The target is a DUF6894 domain-containing protein from Alphaproteobacteria, possibly just one domain of it.

Target sequence: MPHYHFNVHDGASTLDREGMFLADISAARRQAMLLAGALLEADTDKQRDGRPWLMEVTNQAGEALFRLDFKLTTNAFGPSAL

Starting antibody Fv, with heavy chain (HC) and light chain (LC) each numbered sequentially: VH: QVQLTESGPGLVAPSQSLSITCTVSGFSLSRYRVHWVRQPPGKGLEWLVVIWAFGFTMYNSALKSRLSISKDNSKSQVFLKMNSLQTDDTAMYYCARSGDDYYWGQGTTLTVSS VL: DIELTQSPATLSVTPGDSVSLSCRASQSISELLHWYQQKSHESPRLLIKYATELVSGIPSRFSGSGSGTDFTLSINSVETEDFGMYFCQQQRSYPYTFGGGTKLEIK

Backbone model:
Amino acid sequence: MPHYHFNVHDGASTLDREGMFLADISAARRQAMLLAGALLEADTDKQRDGRPWLMEVTNQAGEALFRLDFKLTTNAFGPSAL
Amino acid sequence: QVQLTESGPGLVAPSQSLSITCTVSGFSLSRYRVHWVRQPPGKGLEWLVVIWAFGFTMYNSALKSRLSISKDNSKSQVFLKMNSLQTDDTAMYYCARSGDDYYWGQGTTLTVSS
Amino acid sequence: DIELTQSPATLSVTPGDSVSLSCRASQSISELLHWYQQKSHESPRLLIKYATELVSGIPSRFSGSGSGTDFTLSINSVETEDFGMYFCQQQRSYPYTFGGGTKLEIK
């Protein structure tokens, strides 16, 4: 069963040393969405404005398979957009 | 030398809350997951919750409404809270680090008795 | 939740006997099953990970087999230090569940 690692970069890098064994890359994508959703829900104040973060999912060899990129953009057309 | 040590109140009355601390050494909470597991006297093991290195948490669904986990990486401490205690919450409470091996603490006993 | 059923509940043997302990999952968990030993008043100790991988430092008389739903822990030539409780645990999906245990005791 393939082994996937869910690394988070949000100004600092947190490497997922343990990983998870999942059936295939489709399962890994679903797991990444679950993890990202939980993280975004928990970190409301630190991710409100402009700072991007991402989750990079790798195989056991450290090869990047896919990534999720997140950025909250507020007030892109505020007062200066008159 | 990976080491985990639980500390808690020992005896608690029903309906009160549990707060226990897992203090770790020999590894960083920024790199490893920590689990809480309990064992009622003379019975099997029940997994309660995990916290991942980057802060993701997953709770045993049967207990989720009563459990809360958090950690402080700089203090090497993981915190477990459980509300609305009942006598059947009496158990040994362990924290454990997963990874290549599981490292377990010695456990701390909680007795819920009126 | 994935249920694990261990059998027998108790196994009484003489040192030197060879034994097999069963763990059965309520649904397929592939090979994502671990075996623990727990002696009286001690924390659990991991013996076998991923159904068949002997943990470093565990005696070679311990072995694991199986996949899917049916798993076996085998102890060749039981020694006096082997008596105690044995638990299986699945890590296929949260919540990670344990079996009820098998007690290995001296006859």

All structures and outcomes here are computed, not measured.

Problem: Tell me whether HC G55S and G99T with LC Y50L and R92L leave predicted binding better or worse. LC Tyr50 rests on target Phe21, while HC Gly55, HC Gly99 and LC Arg92 graze target Leu39, Glu18 and Met1, respectively.

Solution: Much worse, with no reliable pose predicted. Losing the aromatic ring against Phe21 may matter, as may crowding where the glycines were.

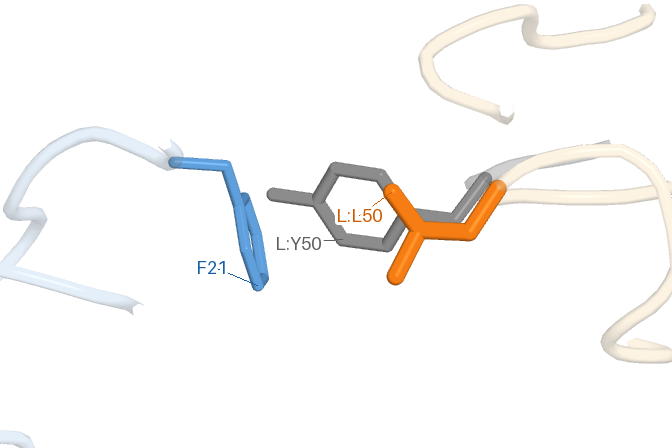
LC Y50L beside target Phe21, with old side chains gray, new ones orange and target residues blue. Dashes in these pictures mark polar contacts in a single prediction; only those that persist from model to model count as bonds in the text.

Problem: Claim: a variant with HC W52I, F56W and S98Y plus LC L32W is predicted to bind about as well as the start. True or false? HC Trp52 contacts target Phe6, Met20 and Leu35, and HC Phe56 meets Leu35 and Ala38. HC Ser98 hydrogen-bonds to target Glu18, and LC Leu32 touches Phe21.

Solution: False; modelled binding is far weaker and the pose uncertain. Isoleucine probably cannot cover the same hydrophobic surface as tryptophan, and the other changes all add bulk.

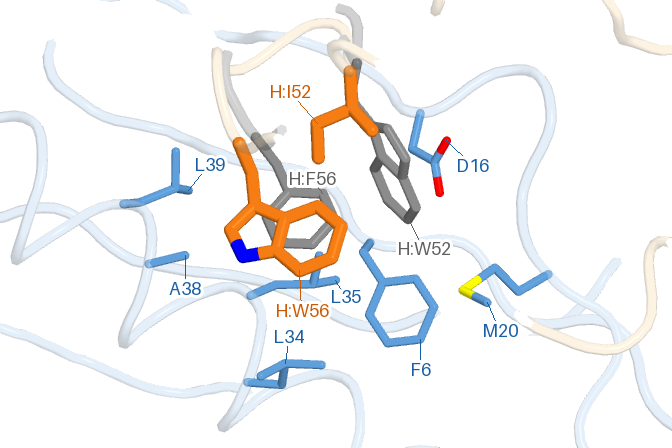
HC F56W and W52I overlaid on the earlier pose, near target Phe6, Met20, Leu35 and Ala38.

Problem: Does HC R31D with G99Y outperform the start in predicted binding? HC Arg31 lies against target Arg17, positive beside positive, and HC Gly99 skims Glu18.

Solution: Yes, by a wide predicted margin, and both changes carry forward. HC Asp31 forms a salt bridge with target Arg17, while HC Tyr99 leans on Arg17 and Glu18. Turning repulsion into attraction is a likely reason, though the tyrosine may contribute.

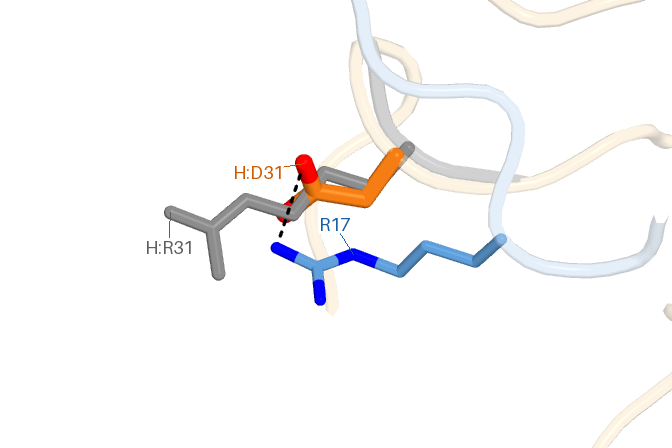
HC R31D beside target Arg17.

Problem: Are HC S30M, W52E and F54M with LC S30L worth adding? HC Trp52 covers target Phe6, Met20 and Leu35, and HC Phe54 covers Val8, Thr14 and Leu39. HC Ser30 brushes target Thr14, and LC Ser30 brushes Met1.

Solution: Probably not; binding is predicted to fall sharply, with no dependable pose. Glutamate puts a negative charge on a hydrophobic patch near target Asp16, a plausible penalty.

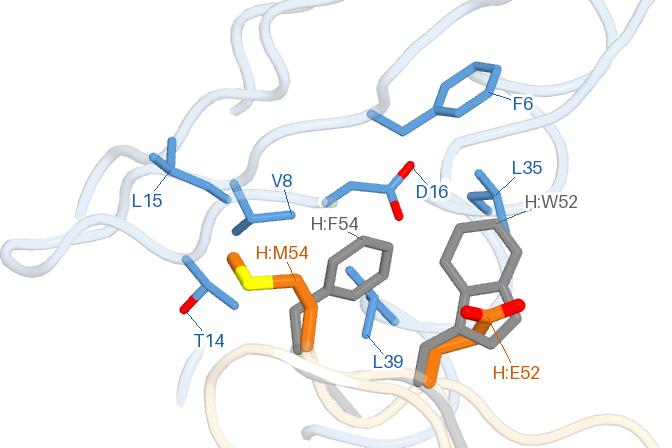
HC F54M and W52E overlaid on the earlier pose, near target Phe6, Val8, Asp16 and Leu35.

Problem: Tell me how HC R33T and Y99W with LC L32Y and Y50F compare with the best design so far. HC Arg33 forms salt bridges with target Asp16 and Glu18 and hydrogen-bonds to the Gly19 backbone. HC Tyr99 touches target Arg17 and Glu18, and both LC residues touch Phe21.

Solution: Predicted binding is much worse, and the placement is unresolved. Threonine is short and neutral, so it probably leaves the acidic pair without a partner.

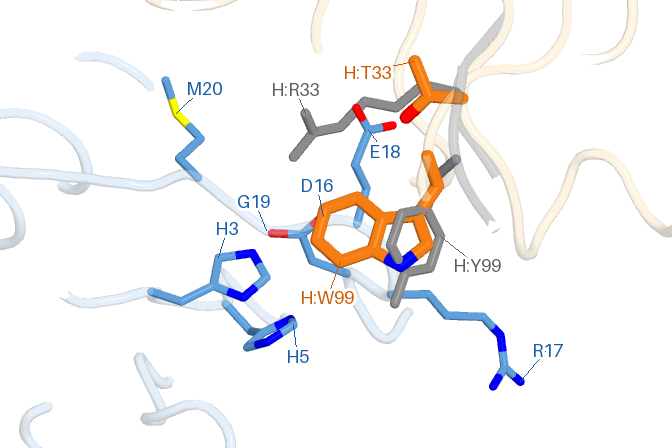
HC Y99W and R33T overlaid on the earlier pose, near target Asp16, Arg17, Glu18 and Gly19.

Problem: Claim: HC F54Q, G55T and Y99I with LC Y50P leave predicted binding about equal. True or false? HC Phe54 meets target Val8, Thr14 and Leu39, which HC Gly55 also grazes. HC Tyr99 lies on target Arg17 and Glu18, and LC Tyr50 on Phe21.

Solution: False; a large loss is computed, and the pose shifts. HC Gln54 keeps those neighbors and hydrogen-bonds to the target's Phe6 backbone. LC Pro50 still meets Phe21, but HC Ile99 has no steady contact. A new hydrogen bond may be poor compensation for the lost aromatic surfaces.

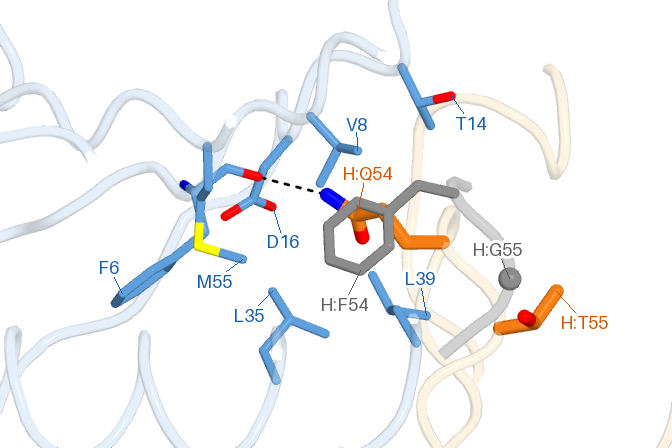
HC F54Q and G55T near target Phe6, Val8, Thr14 and Leu39.

Problem: Does a variant with HC R33W, F56T and Y99G plus LC L32N outperform the best design so far? HC Arg33 pairs with target Asp16 and Glu18, HC Phe56 touches Leu35 and Ala38, HC Tyr99 touches Arg17 and Glu18, and LC Leu32 touches Phe21.

Solution: No, it is predicted to underperform badly and finds no convincing pose. Tryptophan offers size without arginine's charge, which may be the main loss.

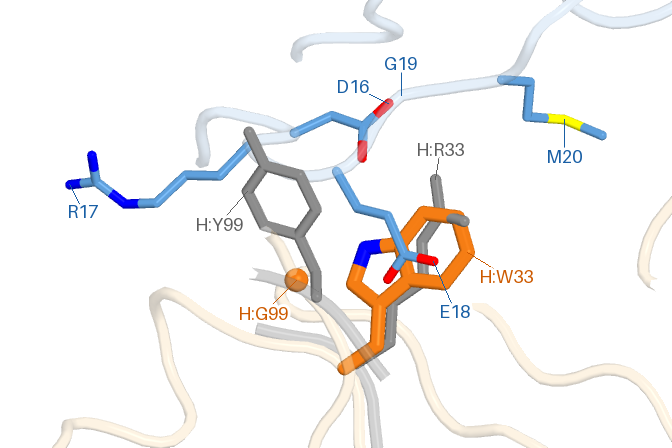
HC R33W and Y99G overlaid on the earlier pose, near target Asp16, Arg17 and Glu18.

Problem: What about HC F56G and Y99G with LC R92Y and Y94I? HC Phe56 sits on target Leu35 and Ala38, HC Tyr99 on Arg17 and Glu18, and LC Arg92 on Met1. LC Tyr94 has no steady contact.

Solution: Probably worthwhile. A gain in binding is predicted, and all four changes carry forward. The new glycines only skim the target, LC Tyr92 keeps the Met1 contact, and LC Ile94 makes no lasting one. Meanwhile, HC Trp52 gains target Asp16, HC Phe54 gains Met55, and HC Met58 reaches Leu35. Removing the ring at HC 56 may let its neighbors settle closer, though no change is tested alone. HC Tyr99 is evidently dispensable here.

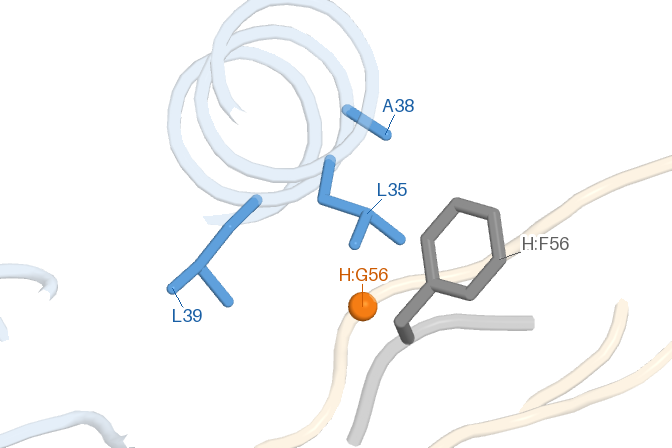
HC F56G near target Leu35, Ala38 and Leu39.

Problem: Tell me whether HC R33Q and W52L with LC S30V and L32Y improve or worsen predicted binding. HC Arg33 holds target Asp16 and Glu18, and HC Trp52 spans Phe6, Asp16, Met20 and Leu35. Both LC residues contact target Met1, and LC Leu32 also meets Phe21.

Solution: They worsen it greatly in the model, leaving no trustworthy pose. Glutamine cannot form salt bridges and leucine covers less than tryptophan, so two likely anchors change at once.

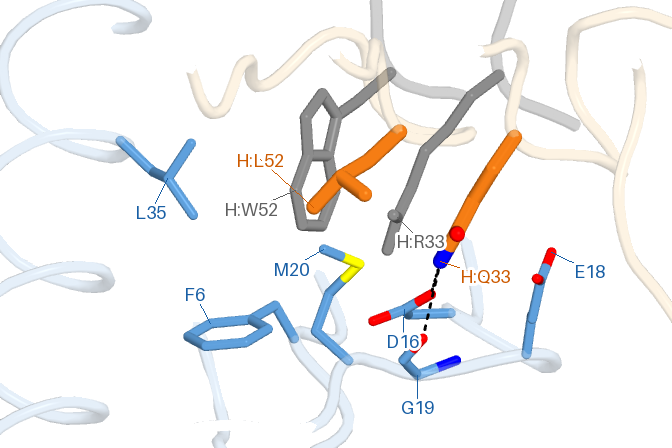
HC R33Q and W52L near target Phe6, Asp16, Glu18 and Met20.

Problem: Claim: HC R33S with LC L32Y, Y50R and Y92W is predicted to match the best design so far. True or false? HC Arg33 bridges target Asp16 and Glu18, while LC Leu32, Tyr50 and Tyr92 together cover target Met1 and Phe21.

Solution: False; expected binding is far poorer and the pose unclear. Disturbing the charged and hydrophobic contacts together could explain it.

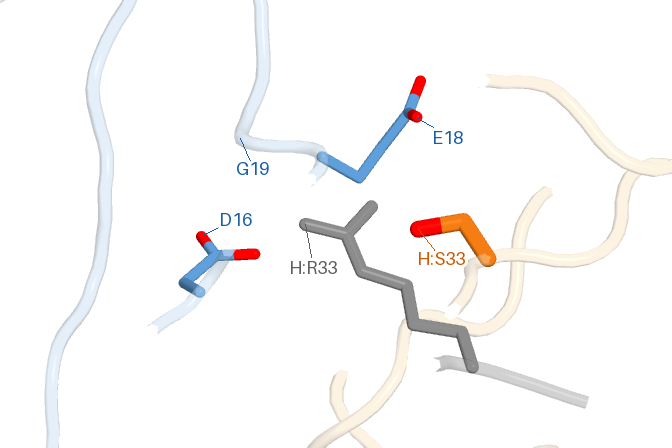
HC R33S near target Asp16, Glu18 and Gly19.

Problem: Does HC A53Y with F54L outperform the best design so far? HC Ala53 grazes target Thr14, and HC Phe54 contacts Val8, Thr14, Leu35, Leu39 and Met55.

Solution: No, it falls far short in the prediction. HC Tyr53 lies along target Thr14, Leu15 and Asp16 and hydrogen-bonds to the Phe6 backbone, but HC Leu54 retains only Val8 and Thr14. HC Arg33 also loses its salt bridge to Asp16. The new contacts seem to come at the expense of more useful ones.

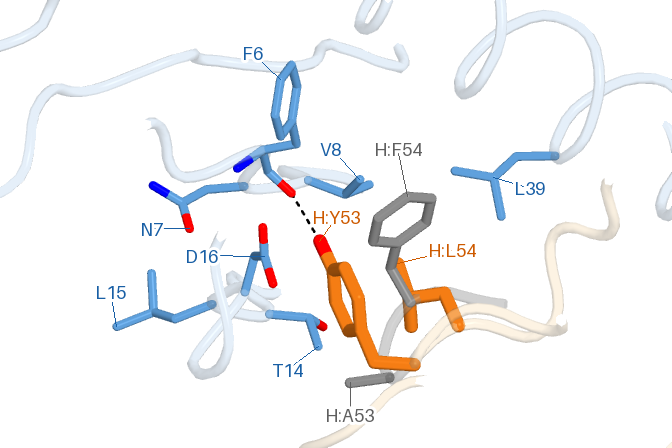
HC F54L and A53Y near target Phe6, Val8, Thr14 and Asp16.

Problem: Are HC Y32V, M58K and S98N with LC Y50I worth making? HC Tyr32 touches target Arg17, HC Met58 touches Leu35, HC Ser98 hydrogen-bonds to Glu18, and LC Tyr50 touches Phe21.

Solution: Probably not; a steep drop is predicted, without a settled pose. Lysine brings charge to a hydrophobic helix face, and two aromatic rings disappear. Any of these could contribute.

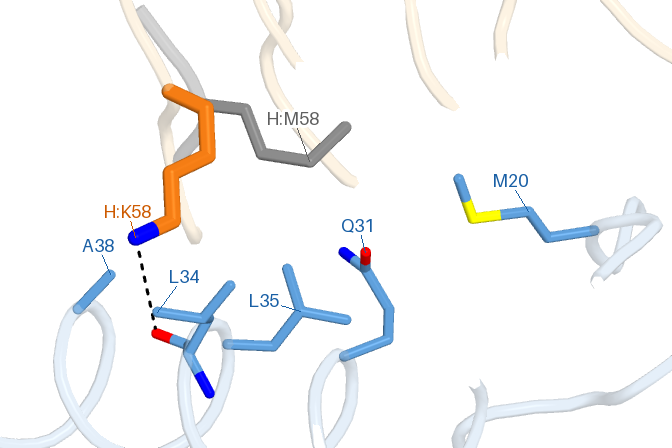
HC M58K near target Met20, Gln31, Leu34 and Leu35.

Problem: Tell me whether HC F54W with LC Y96Q is predicted to bind better or worse. HC Phe54 nestles among target Val8, Thr14, Leu35, Leu39 and Met55, and LC Tyr96 brushes Met20.

Solution: Much worse, by prediction. HC Trp54 keeps all those neighbors and adds a hydrogen bond to the target's Phe6 backbone, while LC Gln96 has no steady contact. The contacts do not explain so large a loss.

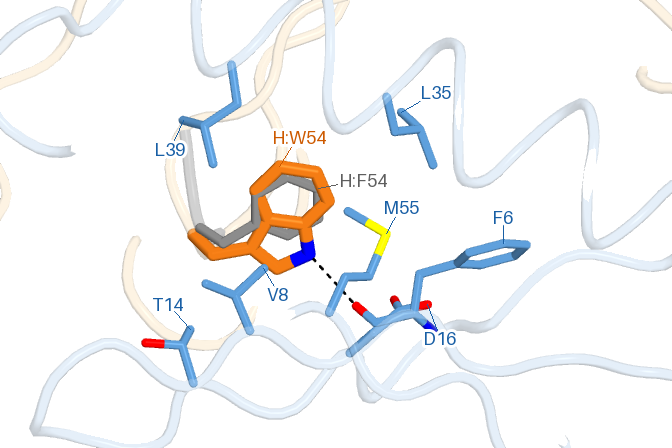
HC F54W near target Phe6, Val8, Leu39 and Met55.

Problem: Claim: HC D31G, Y32W, F54Y and Y102I make little difference to predicted binding. True or false? HC Asp31 and Tyr32 both touch target Arg17, HC Phe54 occupies the pocket around Val8 and Met55, and HC Tyr102 skims Glu18.

Solution: False; computed binding is far weaker. HC Gly31 and Trp32 engage target Glu18 instead of Arg17, and HC Ile102 loses touch. HC Tyr54 hydrogen-bonds to the target's Phe6 backbone but gives up Met55. Leaving Arg17 and putting a hydroxyl in the pocket may both be costly.

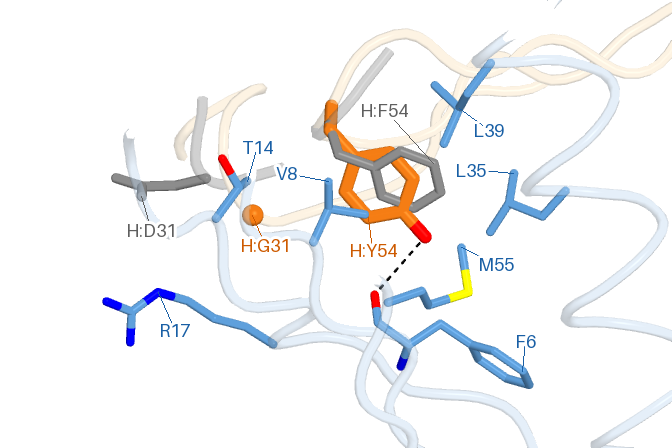
HC F54Y and D31G near target Phe6, Val8, Arg17 and Met55.

Problem: Does HC R33S with LC L32Y outperform the best design so far? HC Arg33 pairs with target Asp16 and Glu18, and LC Leu32 contacts Met1 and Phe21.

Solution: No, it is modelled as much weaker, with no credible pose. This pair alone reproduces the loss seen in round 10. Missing charge, crowding by tyrosine or both could be responsible.

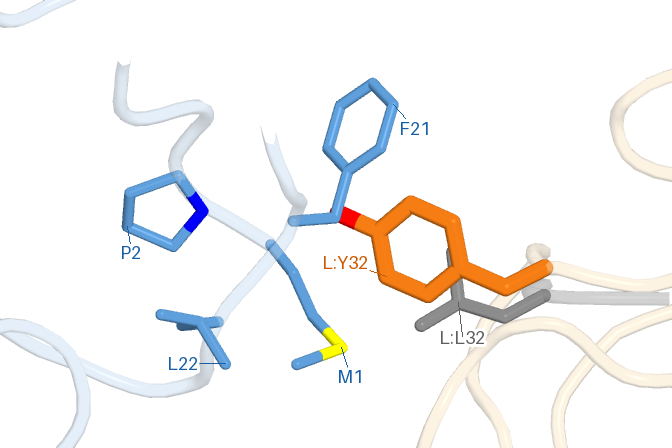
LC L32Y overlaid on the earlier pose, near target Met1 and Phe21.

Problem: Is HC R33N with F54M worth a try? HC Arg33 bridges target Asp16 and Glu18, and HC Phe54 fills the pocket around Val8 and Leu39.

Solution: Probably not; predicted binding drops heavily and the pose is undetermined. Even with the LC untouched, giving up this charge and this ring together appears to be too much.

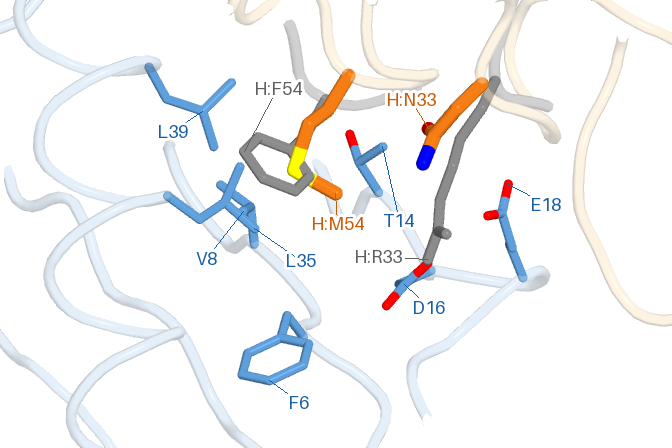
HC F54M and R33N near target Val8, Asp16, Glu18 and Leu39.

Problem: Tell me how HC D31L and G56P with LC L32Y and Y92R affect predicted binding. HC Asp31 touches target Arg17, and HC Gly56 grazes Leu39. Both LC residues meet target Met1, and LC Leu32 also meets Phe21.

Solution: It is predicted to be far worse, with no firm placement, even though HC Arg33 remains. Leucine removes the negative charge near target Arg17, proline may strain the HC loop, and LC Tyr32 may crowd its neighbors.

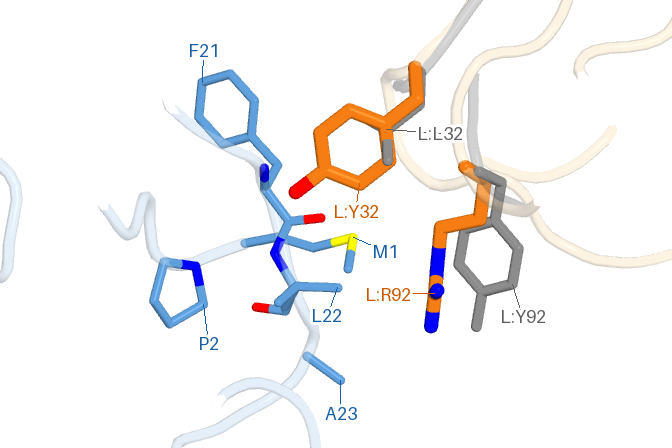
LC L32Y and Y92R overlaid on the earlier pose, near target Met1 and Phe21.

Problem: Claim: LC Y50R with Y92L is predicted to bind about as well as the best design so far. True or false? LC Tyr50 lies on target Phe21, and LC Tyr92 on Met1.

Solution: False; modelled binding is worse, though the drop is not severe. Both new side chains keep their partners, but HC Asp31 loses contact with target Arg17. Aromatic rings may fit this edge better, although the cause is uncertain.

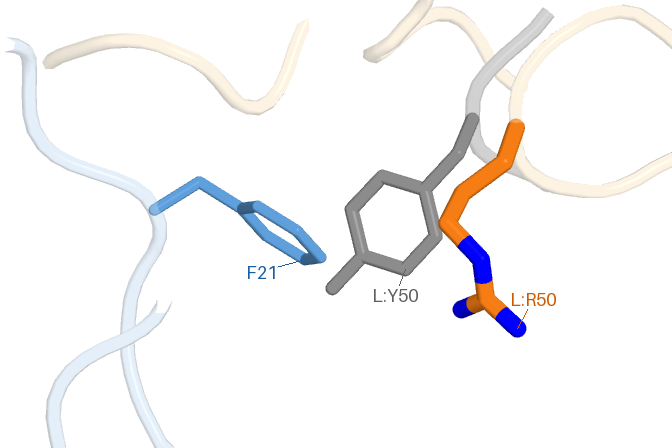
LC Y50R beside target Phe21.

The best design overall comes from round 8. It differs from the start by HC R31D and F56G and LC R92Y and Y94I, and is predicted to bind far better, with a confidently modelled interface.

Final sequence: VH: QVQLTESGPGLVAPSQSLSITCTVSGFSLSDYRVHWVRQPPGKGLEWLVVIWAFGGTMYNSALKSRLSISKDNSKSQVFLKMNSLQTDDTAMYYCARSGDDYYWGQGTTLTVSS VL: DIELTQSPATLSVTPGDSVSLSCRASQSISELLHWYQQKSHESPRLLIKYATELVSGIPSRFSGSGSGTDFTLSINSVETEDFGMYFCQQQYSIPYTFGGGTKLEIK

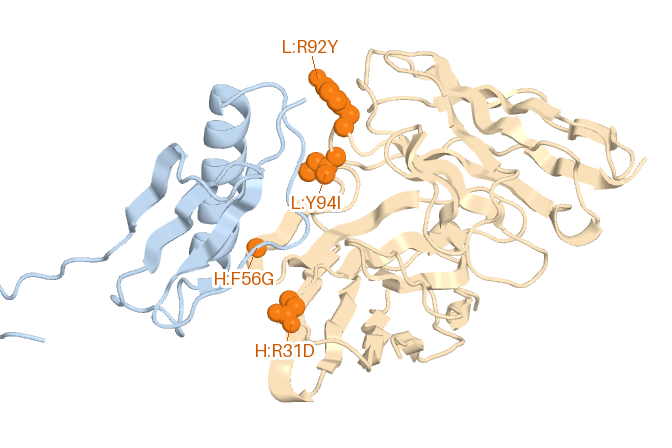
The final complex, with the target pale blue, the binder pale orange and side chains that differ from the start as orange spheres.

The predictions favor a binder that complements the target's charged loop. That means arginine at HC 33 for target Asp16 and Glu18, and serine at HC 98 to hydrogen-bond to Glu18. Beside target Arg17, they favor HC Tyr32 and aspartate rather than arginine at HC 31, although the final model shows contact there without a salt bridge.

On the target's hydrophobic surface, they favor HC Trp52 over Phe6, Met20 and Leu35, and HC Phe54 among Val8, Leu39 and Met55. HC Met58 covers target Leu35, while HC 56 and 99 can be glycine. LC Leu32, Tyr50 and Tyr92 suit target Met1 and Phe21.

The predictions argue against removing the charge at HC 33, replacing HC Trp52 or LC Leu32, and trading HC Phe54 for a side chain that offers a hydrogen bond. Because every round combines changes, these preferences are inferred from recurring patterns.